Substitutions in a nanobody against a Bacteroidota cytochrome c domain protein

The target, a cytochrome c domain-containing protein from Bacteroidota (possibly a single domain of it), has this sequence: MKLVYLAASAAVWSICAFTKQADAPKNVMLAPVETVAKSSQTVADSKDDVVKRGQYLVTIMGCADCHAPKKMTAQGPAPDMDRFLSGHNSAQPMGTFDKSILKTGEWVVFNGQSTAFAGPWGMSFAANLTPDETGIGNWSFEQFNTAMRKGKFKGLENSRPLMPPMPWFNYVNMADGDMRAIFAYLKSIKPVSNVVPSYIPPAP

The starting nanobody (VHH) has this sequence: QVQLQESGGGLVQAGGSLRLSCAASGSTYSIKGMGWYRQAPGKQREFVAISVKEDLTYAGSVKGRFTISRDNAKNTVYLQMNSLEPEDTAVYYCNVWLRFTAYWGQGTQVTVSA

The site consists mostly of proline-rich target loops. It includes nonpolar surfaces at Pro120, Trp121, Pro161 to Pro164 and Tyr199 to Pro204, a polar stretch from Lys152 to Arg160, and helical Trp168, Phe169 and Asn170. The nanobody meets it with all three CDR loops and part of its framework. Numbering runs sequentially along each chain and follows no antibody scheme.

Nothing here is measured: the interfaces are modelled, and every effect on binding is predicted by scoring them. Each trial alters the template, meaning the best nanobody so far, and is compared with it.

Problem 1. What does Ala59Arg, in CDR2, do to the starting design?

Solution. The variant is far inferior by the score. Ala59 only grazes target Asn158, and with arginine the complex cannot be modelled reliably. A long, positive side chain may be hard to accommodate beside this loop, though there are no dependable new contacts to show it.

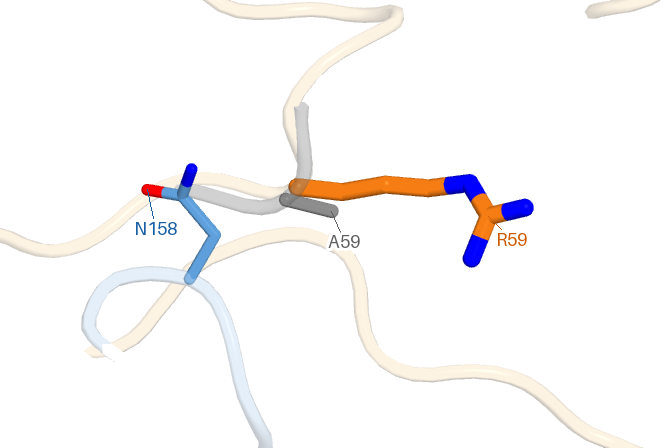
Ala59Arg is laid onto the template's pose near target Asn158, with the old side chain gray, the new one orange and target residues blue. Throughout, dashed lines are the polar contacts of just the one model drawn; the text follows the consensus of the predictions, so the two can differ.

Problem 2. How does Arg99His+Tyr103Thr, in CDR3, fare?

Solution. It is about level with the template, which stays. Histidine, like arginine, just brushes target Phe169 and Asn170. Threonine gives up tyrosine's hydrogen bond to the target Gly105 backbone and most of its contact with target Pro120. Framework Arg45 gains a hydrogen bond to the target Pro202 backbone, perhaps compensating.

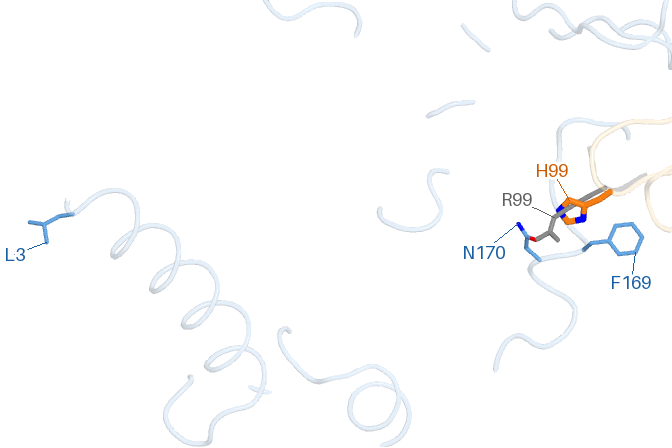
Arg99His is shown with target Phe169 and Asn170.

Problem 3. What follows from Tyr58Phe+Thr101Gly, in CDR2 and CDR3?

Solution. By the score, the pair is inferior. In the template, Tyr58 skims target Asn158 and Thr101 rests against target Trp121. The variant loses a hydroxyl at one position and the whole side chain at the other, but its placement is too uncertain to say which matters.

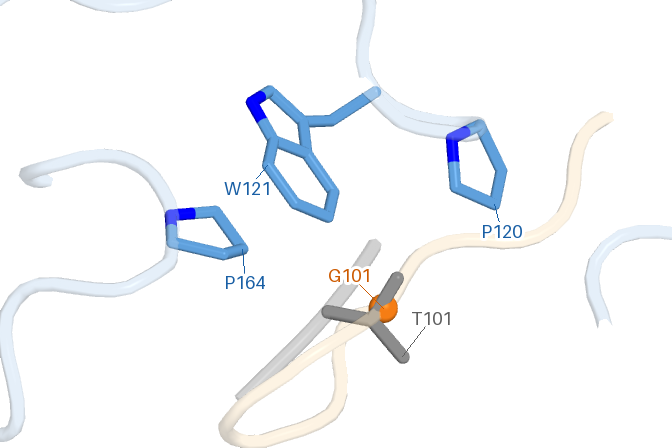
Thr101Gly is shown with target Pro120, Trp121 and Pro164.

Problem 4. How does Thr57Phe+Tyr103Trp, in CDR2 and CDR3, compare?

Solution. It is far inferior by the score and yields no trustworthy binding arrangement. Thr57 hydrogen-bonds to target Lys152 and lies against target Asn158. Phenylalanine cannot make that bond and may crowd this polar spot. Tryptophan could also disturb the contacts of Tyr103 with target Gly105 and Pro120.

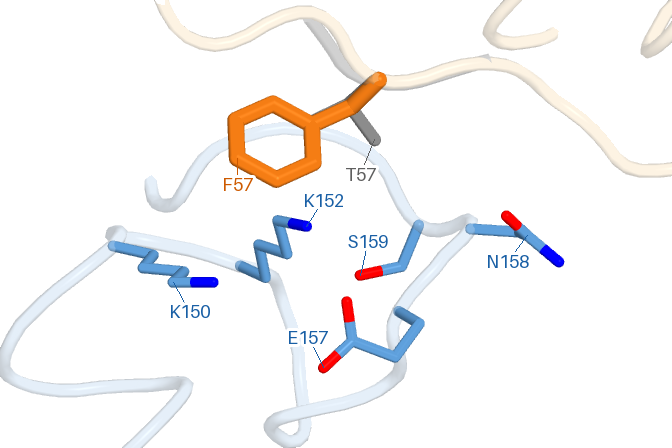
Thr57Phe is laid onto the template's pose among target Lys152, Glu157 and Asn158.

Problem 5. What is the effect of Thr101Ser+Ala102Phe, in CDR3?

Solution. This pair is far superior by the score and becomes the template. Ala102 touches target Pro164 and shares a backbone hydrogen bond with target Trp121. Phe102 lacks that bond but spreads across target Trp121, Met163 and Pro164, while Ser101 keeps no lasting contact. Covering this nonpolar patch with a ring plausibly explains the gain, although neither substitution is tested alone.

The surroundings shift too. Framework Trp104 moves its backbone-directed hydrogen bond from target Trp121 to Pro120, Gln39 reaches target Pro204, Trp97 reaches target Phe169, and Tyr103 leaves target Gly105 and Pro120.

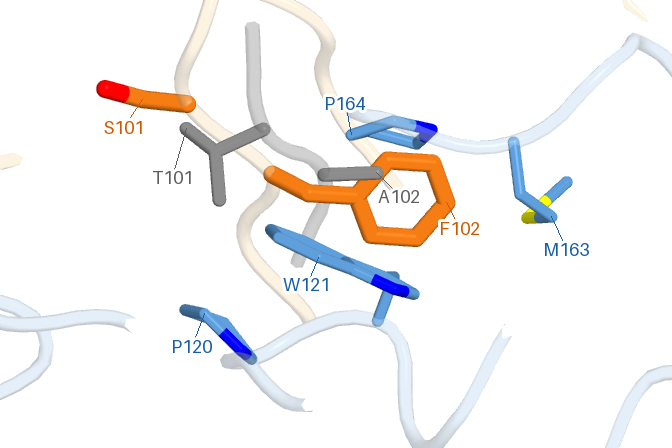
Thr101Ser+Ala102Phe is shown with target Pro120, Trp121, Met163 and Pro164.

Problem 6. What happens with Lys32Leu, in CDR1?

Solution. The score is essentially unchanged, so Lys32 stays. Both side chains lean on target Phe169, suggesting that lysine contributes its hydrocarbon stem rather than its charge. Arg99 also takes over from Trp97 in touching that target ring.

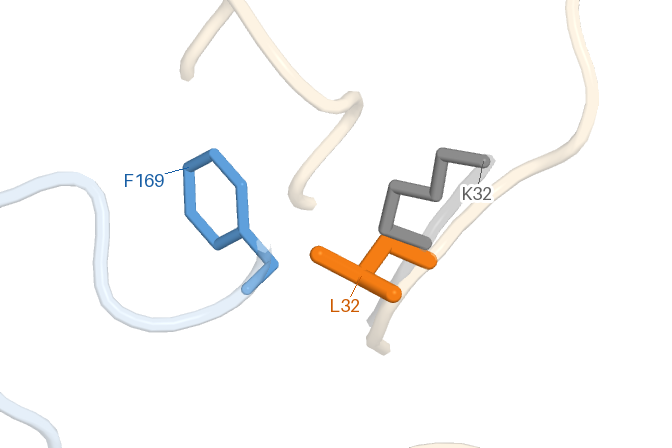
Lys32Leu is shown with target Phe169.

Problem 7. Where does Phe100Val+Phe102Ile, in CDR3, rank?

Solution. It roughly ties with the template and is not adopted. Isoleucine covers target Trp121, Met163 and Pro164 as phenylalanine does, so the patch appears to accept nonpolar bulk without a ring. Phe100 has no persistent contact, and valine only grazes target Trp121 and Pro164.

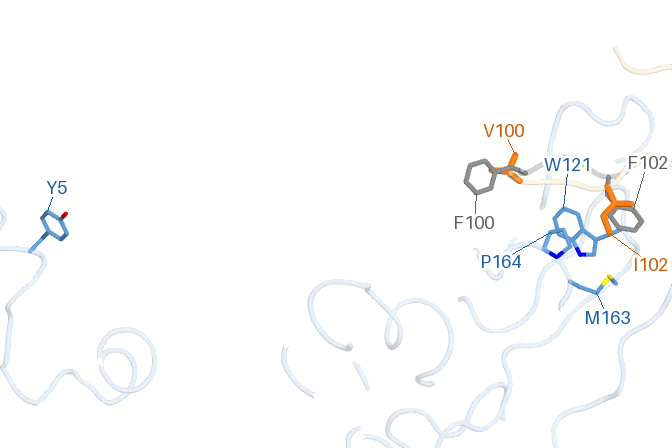
Phe100Val+Phe102Ile is shown with target Trp121, Met163 and Pro164.

Problem 8. How does Trp97Met, in CDR3, perform?

Solution. Methionine is superior by the score and is carried forward. Tryptophan spans target Pro161, Met163, Pro164 and Phe169, whereas methionine keeps only Pro161 and Phe169. A slimmer, flexible side chain may let its neighbours settle: Arg99 now meets target Phe169, Ser101 target Trp121, and Tyr103 target Pro120. The gain comes despite Gln39 leaving target Pro204, Thr57 lying less closely against target Lys152, and Trp104 losing its hydrogen bond to target Pro120.

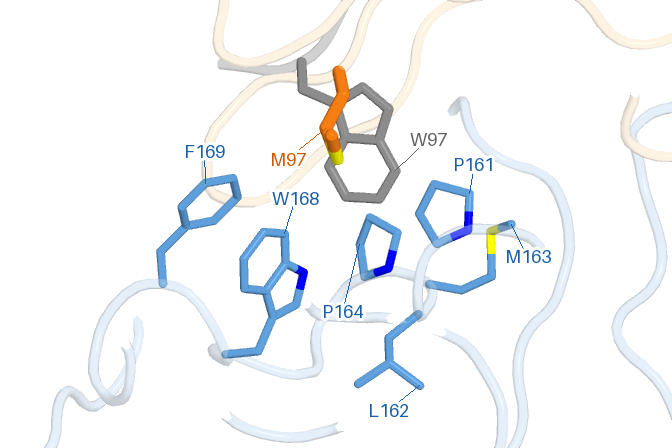
Trp97Met is shown with target Pro161, Met163, Pro164 and Phe169.

Problem 9. What comes of Phe100Tyr+Phe102Trp, in CDR3?

Solution. The score hardly moves, and the template stands. Trp102 covers what Phe102 now covers, target Trp121, Pro161, Met163 and Pro164, so the larger ring seems to add little. Tyr100 drops the faint contacts of Phe100, while Arg99 and Ser101 slip off target Phe169 and Trp121, respectively.

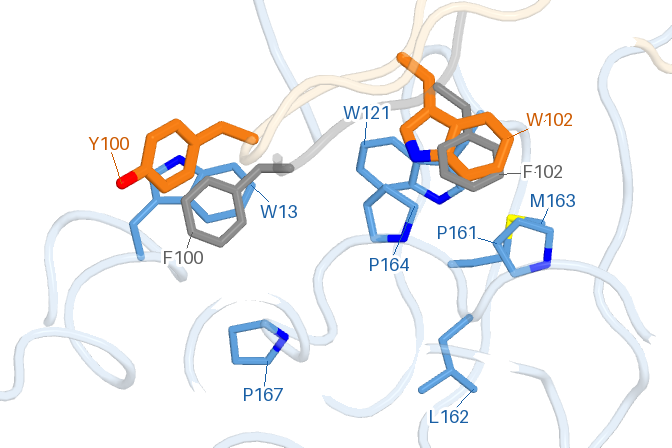
Phe100Tyr+Phe102Trp is shown with target Trp121, Pro161, Met163 and Pro164.

Problem 10. How does Thr57Glu+Tyr103His, in CDR2 and CDR3, turn out?

Solution. By the score it is far inferior, and the model finds no convincing docking. The template has Thr57 hydrogen-bonded to target Lys152 and Tyr103 against target Pro120. Glutamate could pair with the lysine, but it is longer than threonine and brings negative charge near target Glu157. Histidine may also contribute to the loss.

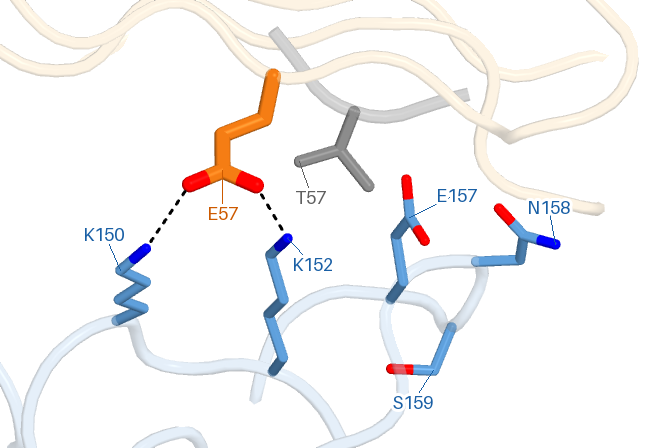
Thr57Glu is shown with target Lys152, Glu157 and Asn158.

Problem 11. What does Thr57Ser+Ser101Gly, in CDR2 and CDR3, do?

Solution. The pair is superior by the score, and both substitutions enter the template. Serine keeps the hydrogen bond to target Lys152 but releases target Asn158, and glycine gives up the contact with target Trp121. Trimming these side chains may ease the overall fit, since Gln39 regains target Pro204 and Trp104 regains its hydrogen bond to the target Pro120 backbone. Meanwhile Tyr103 leaves that proline, and Asp55 approaches the like charge of target Glu157. The credit cannot be divided between the substitutions.

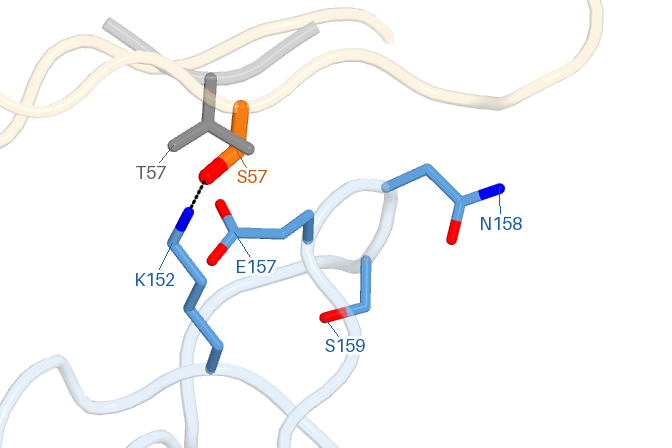
Thr57Ser is shown with target Lys152, Glu157 and Asn158.

Problem 12. How does Tyr58Gln+Phe102Ile, in CDR2 and CDR3, compare?

Solution. It is far inferior by the score. Ile102 still covers target Trp121, Met163 and Pro164, and adds a backbone hydrogen bond with that tryptophan. Tyr58 brushes target Glu157, Asn158 and Ser159, and glutamine only Asn158. Because isoleucine is tolerated in trial 7, on an earlier template, suspicion falls on position 58, but such light contacts do not explain so large a drop.

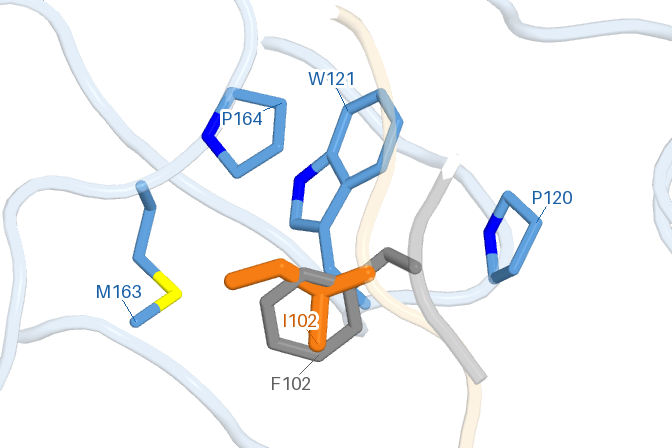
Phe102Ile is shown with target Pro120, Trp121, Met163 and Pro164.

Problem 13. What results from Lys32Phe+Lys53Phe, in CDR1 and CDR2?

Solution. The variant proves far inferior by the score. Phe32 retains lysine's contact with target Phe169 and adds target Trp168. Phe53 grazes that tryptophan, where Lys53 has no regular partner. The added contacts leave the loss unexplained, though the rings may be too bulky together or the lost charges may matter.

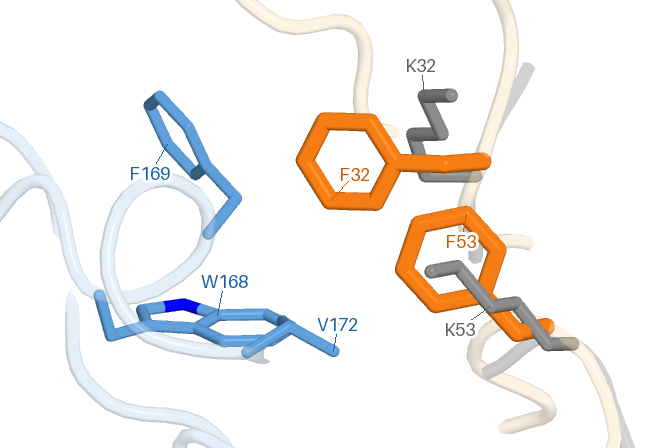
Lys32Phe+Lys53Phe is shown with target Trp168 and Phe169.

Problem 14. What is the effect of Ser57Glu, in CDR2?

Solution. Glutamate is far inferior by the score. It replaces serine's hydrogen bond to target Lys152 with a salt bridge and hydrogen-bonds to the target Asn158 backbone, while Lys63 pairs with target Glu157. However, Asp55 loses its own salt bridge to target Lys152 as it moves away from target Glu157, and Arg99 leaves target Phe169. The longer side chain seems to displace an existing arrangement, a cost that its new bonds do not repay.

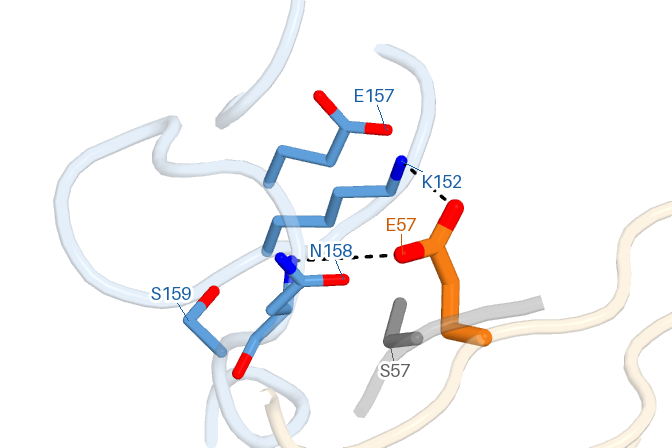
Ser57Glu is shown with target Lys152, Glu157 and Asn158.

Problem 15. How does Tyr58Arg+Arg99Gly, in CDR2 and CDR3, fare?

Solution. The score rates it inferior. Arg99 lies against target Phe169 and hydrogen-bonds to target Asn170, whereas glycine keeps only a trace of the ring contact. Arg58 skims target Asn158 alone, less of the loop than tyrosine reaches. Either loss could matter, and a new contact between Phe100 and target Pro165 does not make up the difference.

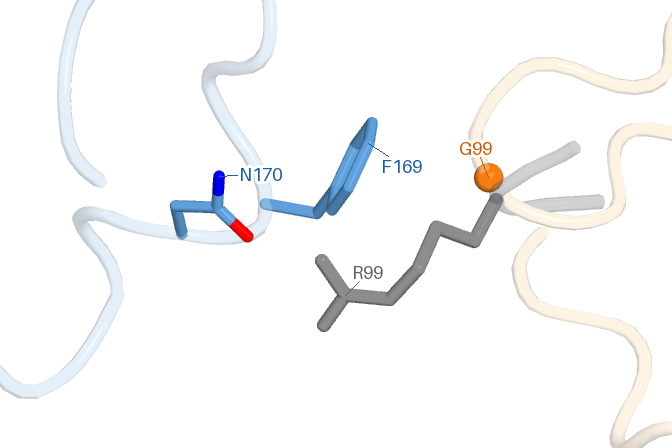
Arg99Gly is shown with target Phe169 and Asn170.

Problem 16. What follows from Asp55Glu+Ser57Arg, in CDR2?

Solution. This pair is inferior by the score. Glu55 behaves like aspartate, bridging to target Lys152 while sitting near target Glu157. Arg57 hydrogen-bonds to the target Lys150 backbone but trades serine's bond to target Lys152 for a close approach of positive charges. Its length and that repulsion are plausible causes. Arg99 also loses target Phe169.

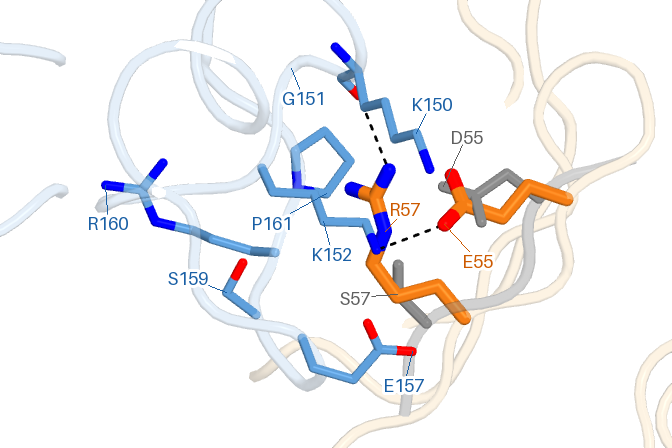
Asp55Glu+Ser57Arg is shown with target Lys150, Lys152 and Glu157.

Problem 17. Where does Lys32Val+Ala59Asn, in CDR1 and CDR2, rank?

Solution. It is comparable by the score, leaving the template in place. Valine preserves the contact with target Phe169, as leucine does. Asparagine loses only alanine's glancing touch on target Asn158, so position 59 appears to tolerate a modest, neutral side chain.

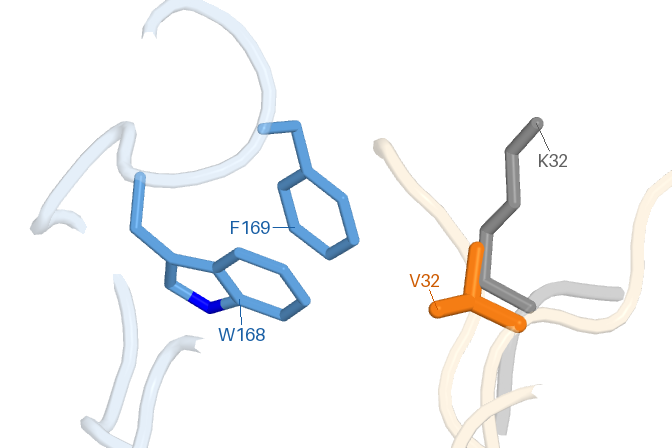
Lys32Val is shown with target Trp168 and Phe169.

Problem 18. What happens with Ile50Val+Leu56Phe, in CDR2?

Solution. There is no appreciable change in the score, and neither substitution is kept. Valine sits against target Pro161 just as isoleucine does. Phe56 extends leucine's slight contact with target Lys152 to target Glu157 and Asn158, apparently too lightly to matter.

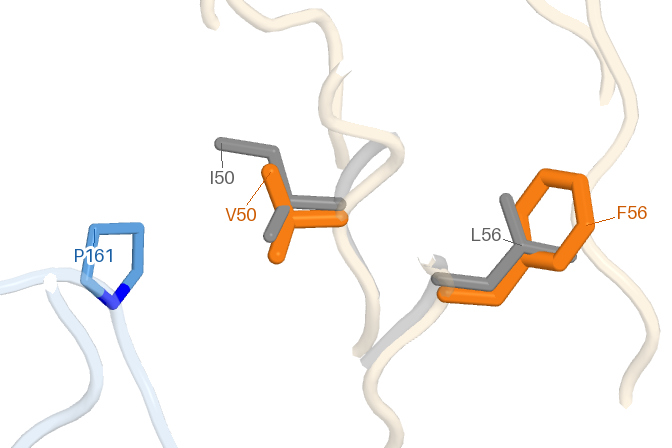
Ile50Val+Leu56Phe is shown with target Pro161.

The best design overall comes from trial 11 and carries Thr57Ser+Trp97Met+Thr101Gly+Ala102Phe. It is far superior to the start by the score, and its interface is predicted with confidence.

Its sequence is: QVQLQESGGGLVQAGGSLRLSCAASGSTYSIKGMGWYRQAPGKQREFVAISVKEDLSYAGSVKGRFTISRDNAKNTVYLQMNSLEPEDTAVYYCNVMLRFGFYWGQGTQVTVSA

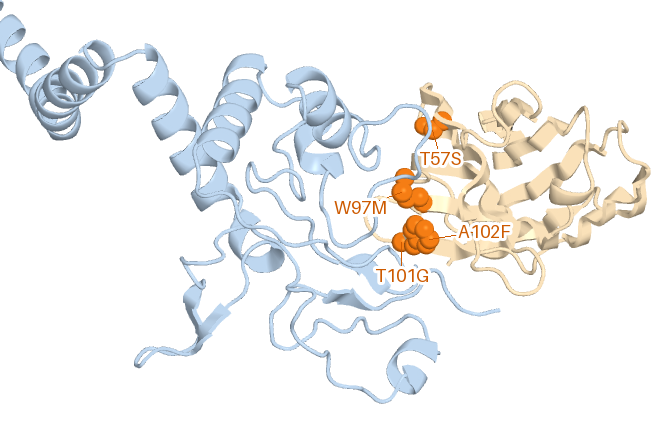
The final complex is shown with the target pale blue, the nanobody pale orange and the side chains that differ from the start as orange spheres.

Against this target, the predictions favor a nonpolar core centred on CDR3. Position 102 calls for a sizeable hydrophobic side chain over target Trp121, Met163 and Pro164: phenylalanine, with tryptophan or sometimes isoleucine comparable. Position 97 suits methionine better than tryptophan between target Pro161 and Phe169, and position 101 can do without a side chain. Arg99 engages target Phe169 and Asn170, while lysine, leucine or valine at 32 also meets that ring. Isoleucine or valine at 50 covers target Pro161. The unvaried framework residues Gln39, Arg45, Phe47 and Trp104 extend the interface over the target's proline-rich loops.

At the polar edge, the predictions favor a small hydroxyl side chain at 57 and an acid at 55, both engaging target Lys152. They argue against long, charged or aromatic residues at 57, arginine at 59, and phenylalanines at 32 and 53 together. Tyr58 is best retained, since every variant replacing it is inferior, though always alongside another substitution. Extra contacts, even salt bridges, bring no predicted benefit when they unsettle those already in place.